# Designing a minibinder for the small chain of carbamoyl phosphate synthase

A valine juts from a helix beside the edge of a beta sheet, offering a hydrophobic foothold next to backbone that another strand can pair with. This site lies on the glutamine amidotransferase type-1 domain of the carbamoyl phosphate synthase small chain from Clostridium perfringens.

Target sequence: KVAIIDFGIKQNIIRNFVKRGCNVTVFPYDFKAEEVLEINPDLVFLSNGPGDPEDMGEAVNEIKKIVGKKPIVGICLGHQLLALTLGGETKKLKFGHRGCNHPVKDLINNRVHITSQNHGYYVATLPENMEITHVSMNDGTVEGMKHKELPIFSVQFHPEACPGPKDSEYIFDEFMKYAL

Starting minibinder, 65 residues: QPPRLRLASERPRIKNGYPEVEIVFVDTGNTITWVSRARSVEIEMDGYRYRLSWTDDTATAERIN

In silico complex, binder last:
Amino acid sequence: KVAIIDFGIKQNIIRNFVKRGCNVTVFPYDFKAEEVLEINPDLVFLSNGPGDPEDMGEAVNEIKKIVGKKPIVGICLGHQLLALTLGGETKKLKFGHRGCNHPVKDLINNRVHITSQNHGYYVATLPENMEITHVSMNDGTVEGMKHKELPIFSVQFHPEACPGPKDSEYIFDEFMKYAL
Amino acid sequence: QPPRLRLASERPRIKNGYPEVEIVFVDTGNTITWVSRARSVEIEMDGYRYRLSWTDDTATAERIN
């Protein structure tokens, strides 16, 4: 069971969870943590969405209530909100990352993947208990992170983007590992 | 036969002031539940597009392509 927080979610994200056998519950962006926890999800997913993550303090406060209770993963805006939740910082990119051919290095698997990106903000200061999993080959910015102790993982790029190469689909398989 | 989905119930459950609408994929039993302030959503699965619409009392799902 996956609890999705919808900040403007791309439907292909939902399709990727359903294709992997998940039952999905989609919550609105103004969710309350107790409502999410009440359904006893195996995984909480923070979706992509528009806007400056620093303007979403109410969502960050609710996400904080879930930390340590359920696994949390995120994409794009969700990645940025998760960084803010855990004590990191976000900043605006000078030029943005927008395109479908952005090379990202997966530091865990030591592979370069071509990714789809569409964001103007990035995680500038990694939270203390997080480690970098992915970096932009273009400018070295953080593109993925995981928590050292808690089951928390997120990526800045869009692994759900279609119909491009299948390079990033493995990210959903990694998310599924957290739902154990 | 085309892939099919069905509503779990034609009467939404109200939770925290919002209707909760669940669909079931017939072939797999997988579900999507929407907890939404909106009263409709369009979804696409396996090339088929569906419009889900609901009130406090009634939910519908229809294929639109």

That valine is the target's V18, and the binder's F25, I32 and M45 initially gathered around it. The binder's third strand ran along the sheet edge, where T31, T33 and V35 formed backbone hydrogen bonds with target V24 and V26. In the following loop, binder R37 made a salt bridge to target D30. All structures, and all verdicts on whether a mutation helped, hurt or left binding alone, were computed rather than measured.

Round 1. The mutations I32->N, T33->S and M45->D brought a large predicted loss against the starting design. Binder I32 had rested against target I14 and V18, T33 against target T25, and fourth-strand M45 against target R15 and V18. The variant could not be placed reliably, perhaps because burying polar groups against a hydrophobic helix face is costly.

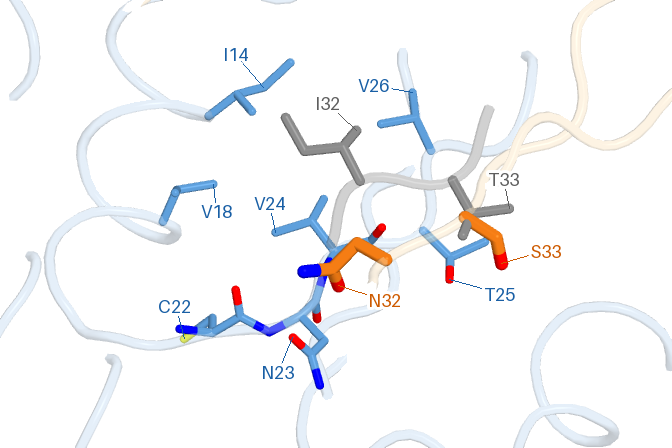
T33->S and I32->N overlaid on the earlier pose near target I14, V18 and T25, with old side chains gray, new ones orange and target residues blue. In every panel, a dashed line is a polar contact in that particular model; the text follows the consensus of the predictions, so the two can differ.

Round 2. Together, L5->W, M45->Q and T58->S were predicted to be harmless but no improvement, so the starting design remained the current lead. Binder positions 5 and 58, on the first and sixth strands, had no lasting contact with the target. Glutamine gave up methionine's packing against target R15 and V18, suggesting that this contact was dispensable.

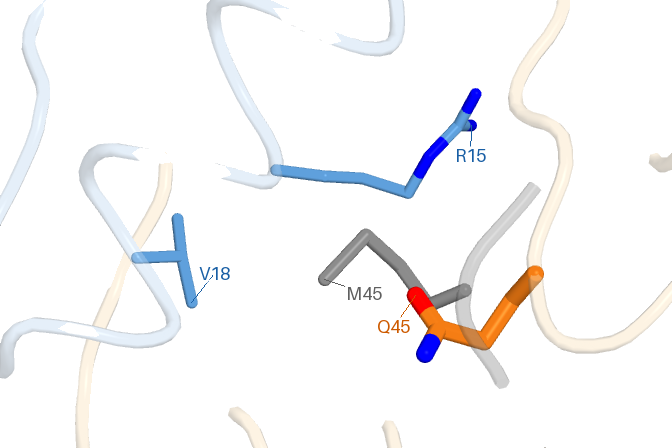
M45->Q beside target R15 and V18.

Round 3. With R37->H, I43->T and E44->Q, the modelled interaction got weaker. Histidine touched target P28 and hydrogen-bonded to D30, but the salt bridge there was gone. On the fourth strand, T43 gained a hydrogen bond to target Q11, while position 44 lost its backbone bond to target R15. The new contacts, including a salt bridge from binder D46 to target R15, apparently fell short of compensating.

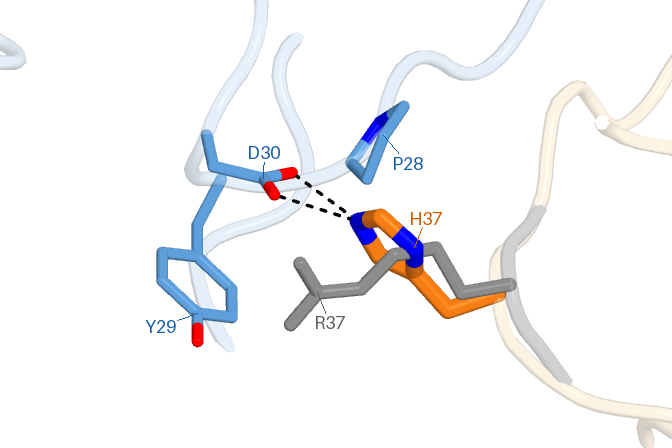
R37->H near target P28, Y29 and D30.

Round 4. Combining F25->V, N30->L and M45->Q gave a predicted gain, and this design became the current lead. On the third strand, N30 had hydrogen-bonded to the backbone of target V18; leucine instead packed against that valine while still touching target G21. The smaller V25, on the second strand, only grazed target V18, and Q45 withdrew from it. Leucine's hydrophobic fit is a plausible explanation, although no mutation was tested alone.

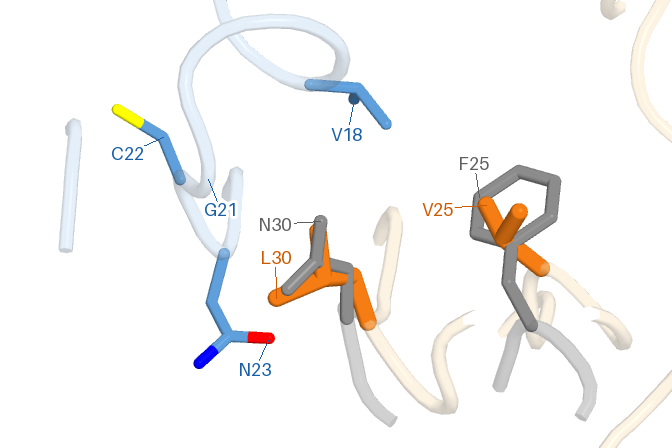
N30->L and F25->V around target V18 and G21.

Round 5. After I32->M, T33->Y and V35->W, the modelled interface deteriorated sharply. All three sit on the pairing strand, where I32 had met the target's helix, T33 its T25, and V35 its F27 and P28. No dependable binding arrangement emerged, possibly because longer or bulkier side chains kept the backbones from meeting.

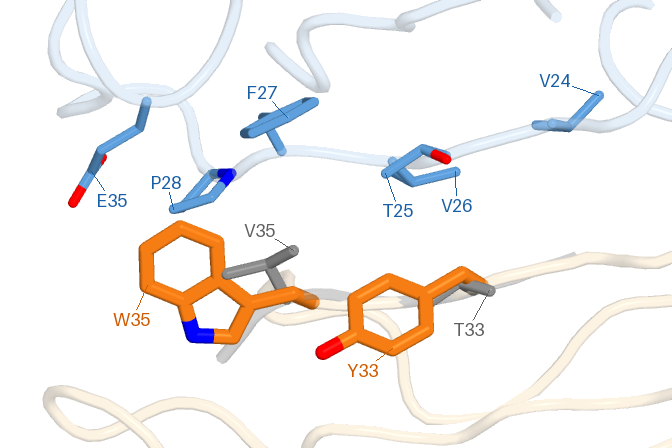
V35->W and T33->Y alongside target T25, F27 and P28.

Round 6. The set L30->I, I32->T and E44->D was predicted to be very harmful. In the current lead, L30 and I32 both touched target V18, and the backbone of E44 bonded to target Q11. The variant's position was too uncertain to read new contacts, but threonine's hydroxyl may have been a poor match for the nonpolar patch.

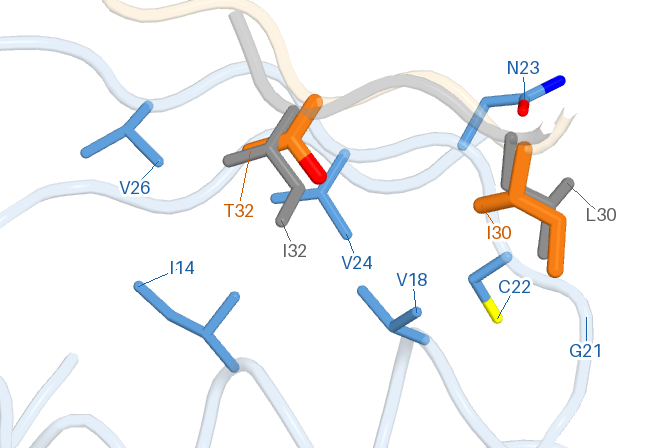
L30->I and I32->T near target I14, V18 and G21.

Round 7. Introducing W34->Y, A38->D and Q45->R made the modelled interaction much weaker. Third-strand W34 had spanned target I14 and V26, whereas tyrosine reached only V26. Neither the binder's loop residue D38 nor its R45 found a stable partner. Tryptophan's larger ring system may be what lets this position touch helix and sheet at once.

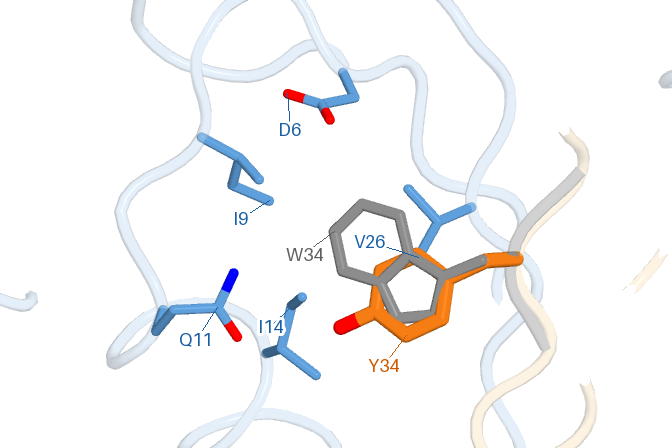
W34->Y among target I9, I14 and V26.

Round 8. The mutations N16->S, V35->A and R37->K produced a large predicted loss. Alanine preserved the backbone pairing with target V26 but no longer covered F27 and P28. Lysine kept a salt bridge to target D30, yet lacked arginine's links to that residue's backbone and to target E35. The binder's loop position 16 also lost its hydrogen bond to target E38. Retaining strand pairing and charge was evidently not enough.

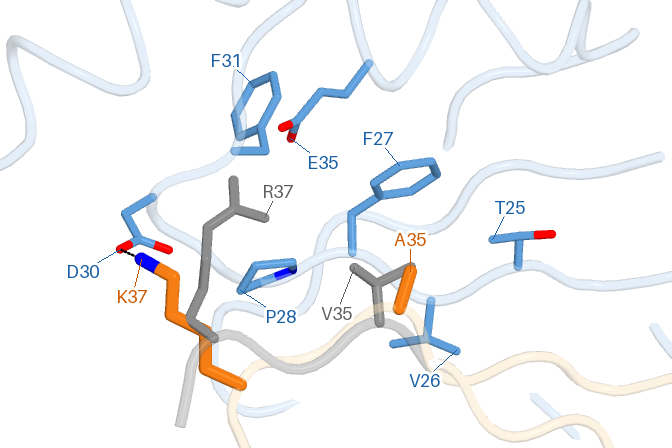
V35->A and R37->K by target F27, P28, D30 and E35.

Round 9. With V25->L, I32->A and R37->H, the modelled interface deteriorated. Alanine let go of target I14 and V18, and histidine made none of arginine's contacts with target D30 and E35. Binder L25 did settle against target V18, which may have partly offset the missing isoleucine.

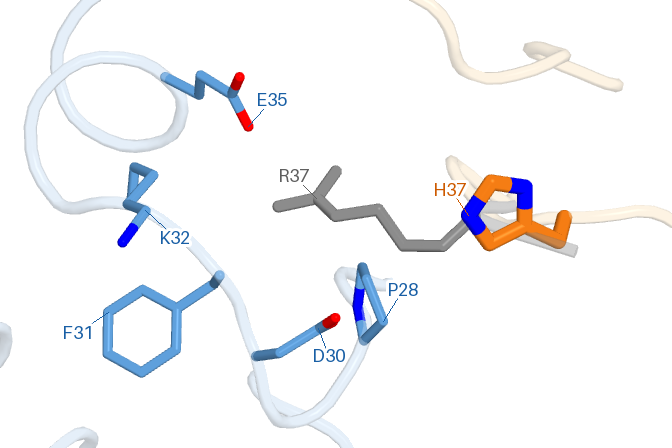
R37->H with target P28, D30 and E35.

Round 10. When R11->E, P19->V and T58->S were combined, the modelled interface improved, and all three were carried into the current lead. These positions, in a loop, the second strand and the sixth strand, had no persistent target contact before or after. Elsewhere, binder Y18 came to rest on target E35 and binder V35 on target V26, while some other contacts lapsed. Valine generally suits a strand better than proline, which lacks a backbone hydrogen-bond donor, but the contacts do not clearly explain this result.

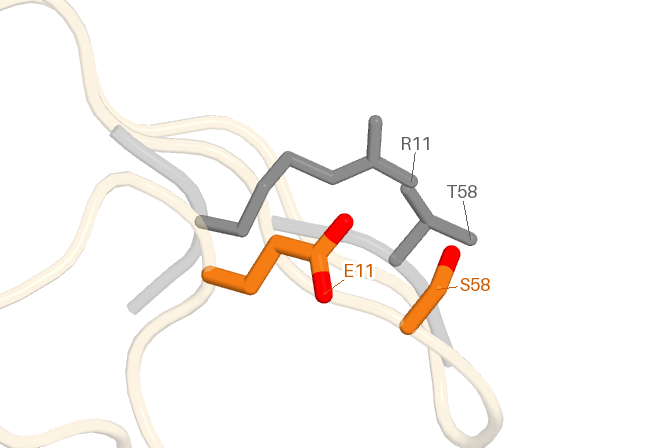
R11->E and T58->S, with no target residue near enough to show.

Round 11. Together, I32->V, T33->R and D46->E were predicted to be very harmful. Valine, one carbon smaller than isoleucine, held on to target I14 but lost V18. Glutamate at loop position 46 failed to keep aspartate's salt bridge with target R15 despite having the same charge. Binder R33 retained threonine's contacts, so the other two mutations are the likelier causes.

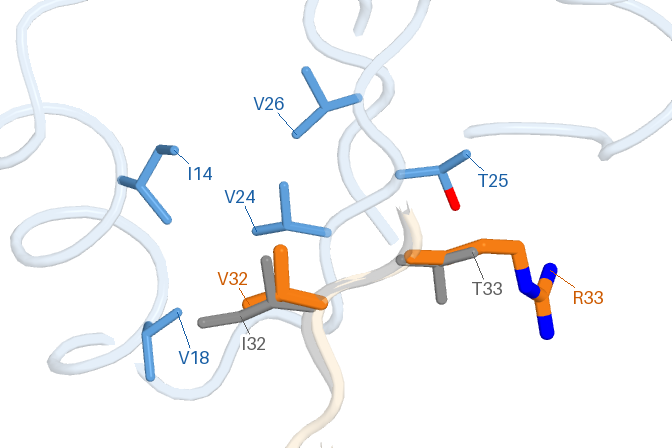
T33->R and I32->V next to target I14, V18 and T25.

Round 12. The combination L30->Y, T31->V and D46->H led to a large predicted loss. No trustworthy complex was obtained, so only the old contacts offer clues. Valine lacks the hydroxyl with which binder T31 bonded to target N23, histidine removes the negative charge facing target R15, and tyrosine may be too bulky beside target V18 and G21.

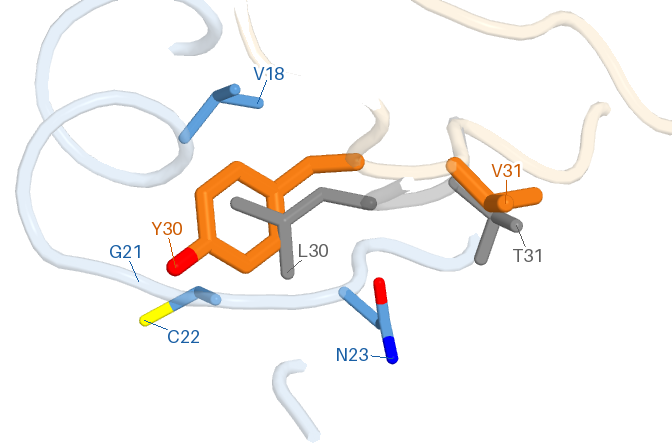
L30->Y and T31->V near target V18, G21 and N23.

Round 13. With I32->L, R37->M and E44->H, the modelled interaction became far weaker. The binder found no well-defined position on the target. Its E44 had only brushed target Q11, making the other changes more suspect: methionine cannot form arginine's salt bridges to target D30 and E35, and leucine presents a differently branched shape to target I14 and V18.

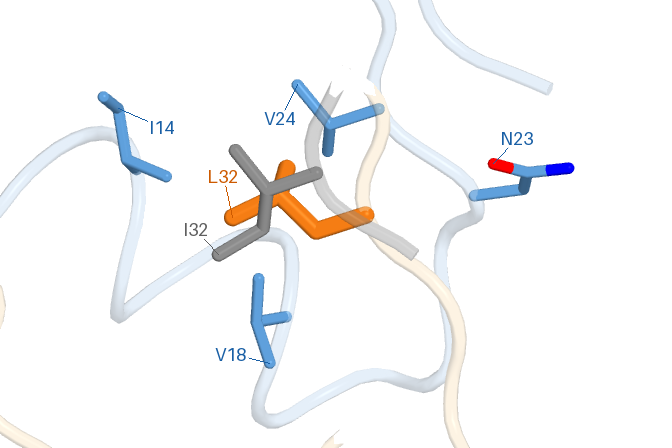
I32->L facing target I14 and V18.

Round 14. Making Y18->R, W34->F and E62->V caused a large predicted loss. Loop residue Y18 had leaned on target E35; arginine there added salt bridges to target D30 and E35. However, the binder shifted, and its R37 lost hold of target E35 and the D30 backbone, so the arginines may have competed for one acidic patch. Binder F34 still touched target I14 and V26, and sixth-strand position 62 stayed out of contact.

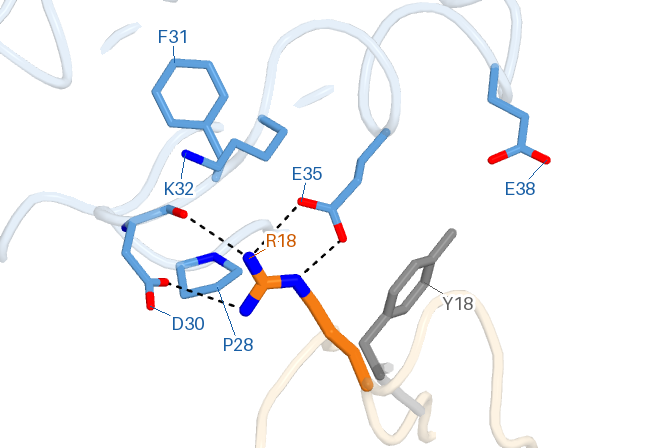
Y18->R near target P28, D30 and E35.

Round 15. After L30->M, I32->L and W34->F, the modelled interface deteriorated severely. The original side chains had formed a row along the third strand, covering target G21, V18, I14 and V26. Every replacement was hydrophobic, yet no convincing complex resulted, which suggests that this surface is sensitive to shape as well as polarity.

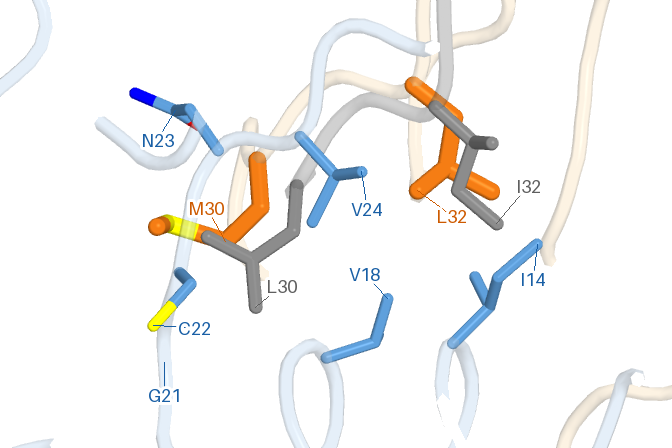
L30->M and I32->L around target I14, V18 and G21.

Round 16. The trio L30->Y, W34->I and E44->S was predicted to be strongly harmful. It added bulk where leucine had met target V18 and G21, removed the rings lying against target I14 and V26, and shortened a marginal neighbour of target Q11. Redistributing volume this way may have spoiled the fit, though the variant's placement was too doubtful to tell.

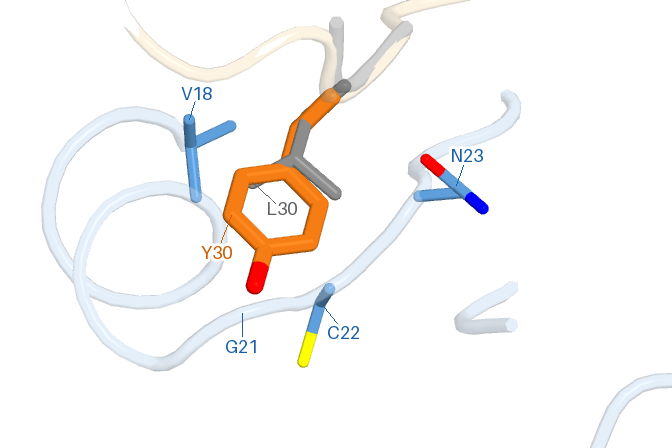
L30->Y beside target V18, G21 and C22.

Round 17. With L30->W, T33->L and W34->V, the modelled interaction got much weaker. Again the binder had no reliable placement. Valine probably could not span target I14 and V26, while tryptophan may have crowded target G21. Opposite target T25, leucine also replaced a threonine, whose beta-branched shape favors strands.

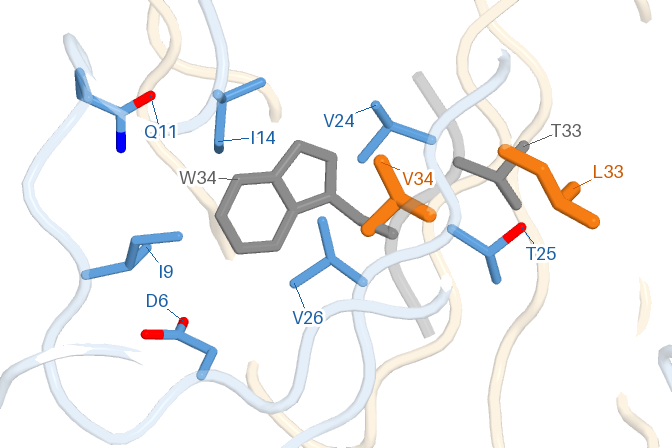
T33->L and W34->V along target I14, T25 and V26.

Round 18. The mutations L30->I, R37->E and Q45->M yielded a large predicted loss. Isoleucine kept leucine's contacts with target V18 and G21. Methionine traded a hydrogen bond to target Q11 for packing against R15 and V18, and binder D46 lost its salt bridge to target R15. Glutamate at position 37 disengaged from target D30 and E35, making repulsion between like charges a likely contributor.

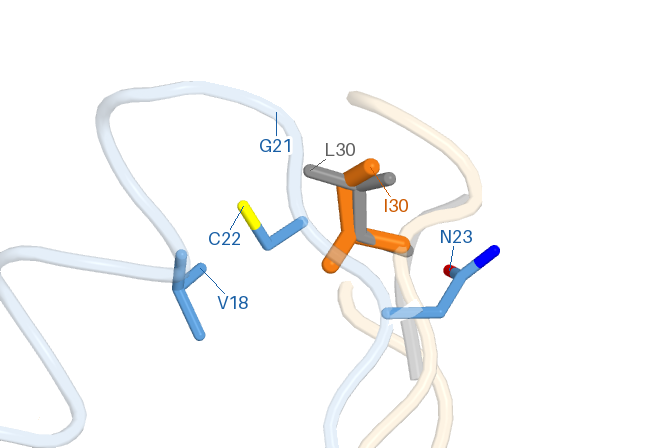
L30->I next to target V18 and G21.

The best design overall came from round 10 and represented a large predicted gain over the start. It carried F25->V, N30->L and M45->Q from round 4, plus R11->E, P19->V and T58->S.

Final sequence: QPPRLRLASEEPRIKNGYVEVEIVVVDTGLTITWVSRARSVEIEQDGYRYRLSWTDDSATAERIN

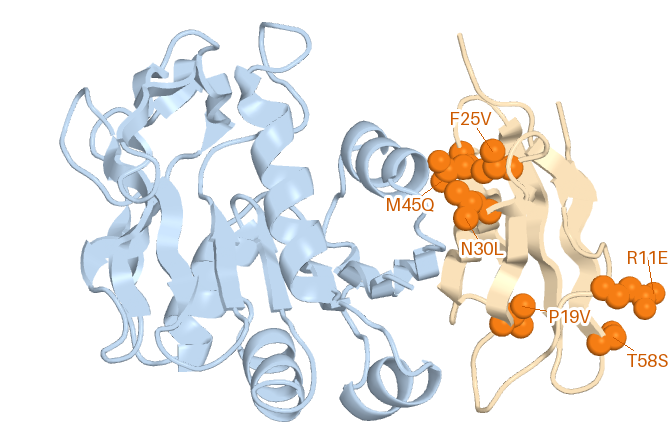
The final complex, with the target pale blue, the binder pale orange and side chains that differ from the start shown as orange spheres.

For this target, the predictions favor a binder strand that extends the sheet, with positions 31, 33 and 35 pairing to the backbone of target V24 and V26. The preferred side chains there are compact and beta-branched: T31 to hydrogen-bond with target N23, T33 to lie against target T25, and V35 to cover target F27 and P28. On the strand's other face, they favor a closely fitted hydrophobic row, with L30 on target V18 and G21, I32 on target I14 and V18, and W34 across target I14 and V26.

Around that core, the predictions favor complementary charges: R37 for target D30 and E35, and D46 for target R15. Binder Y18 against target E35 and binder Q45 bonded to target Q11 complete the rim. Because mutations always came in groups, each single-position preference is an inference. Still, the computed outcomes argue against polar or reshaped residues at binder position 32, aromatic bulk at 30, smaller side chains at 34, and replacing R37 or adding a second arginine that reaches for its partners.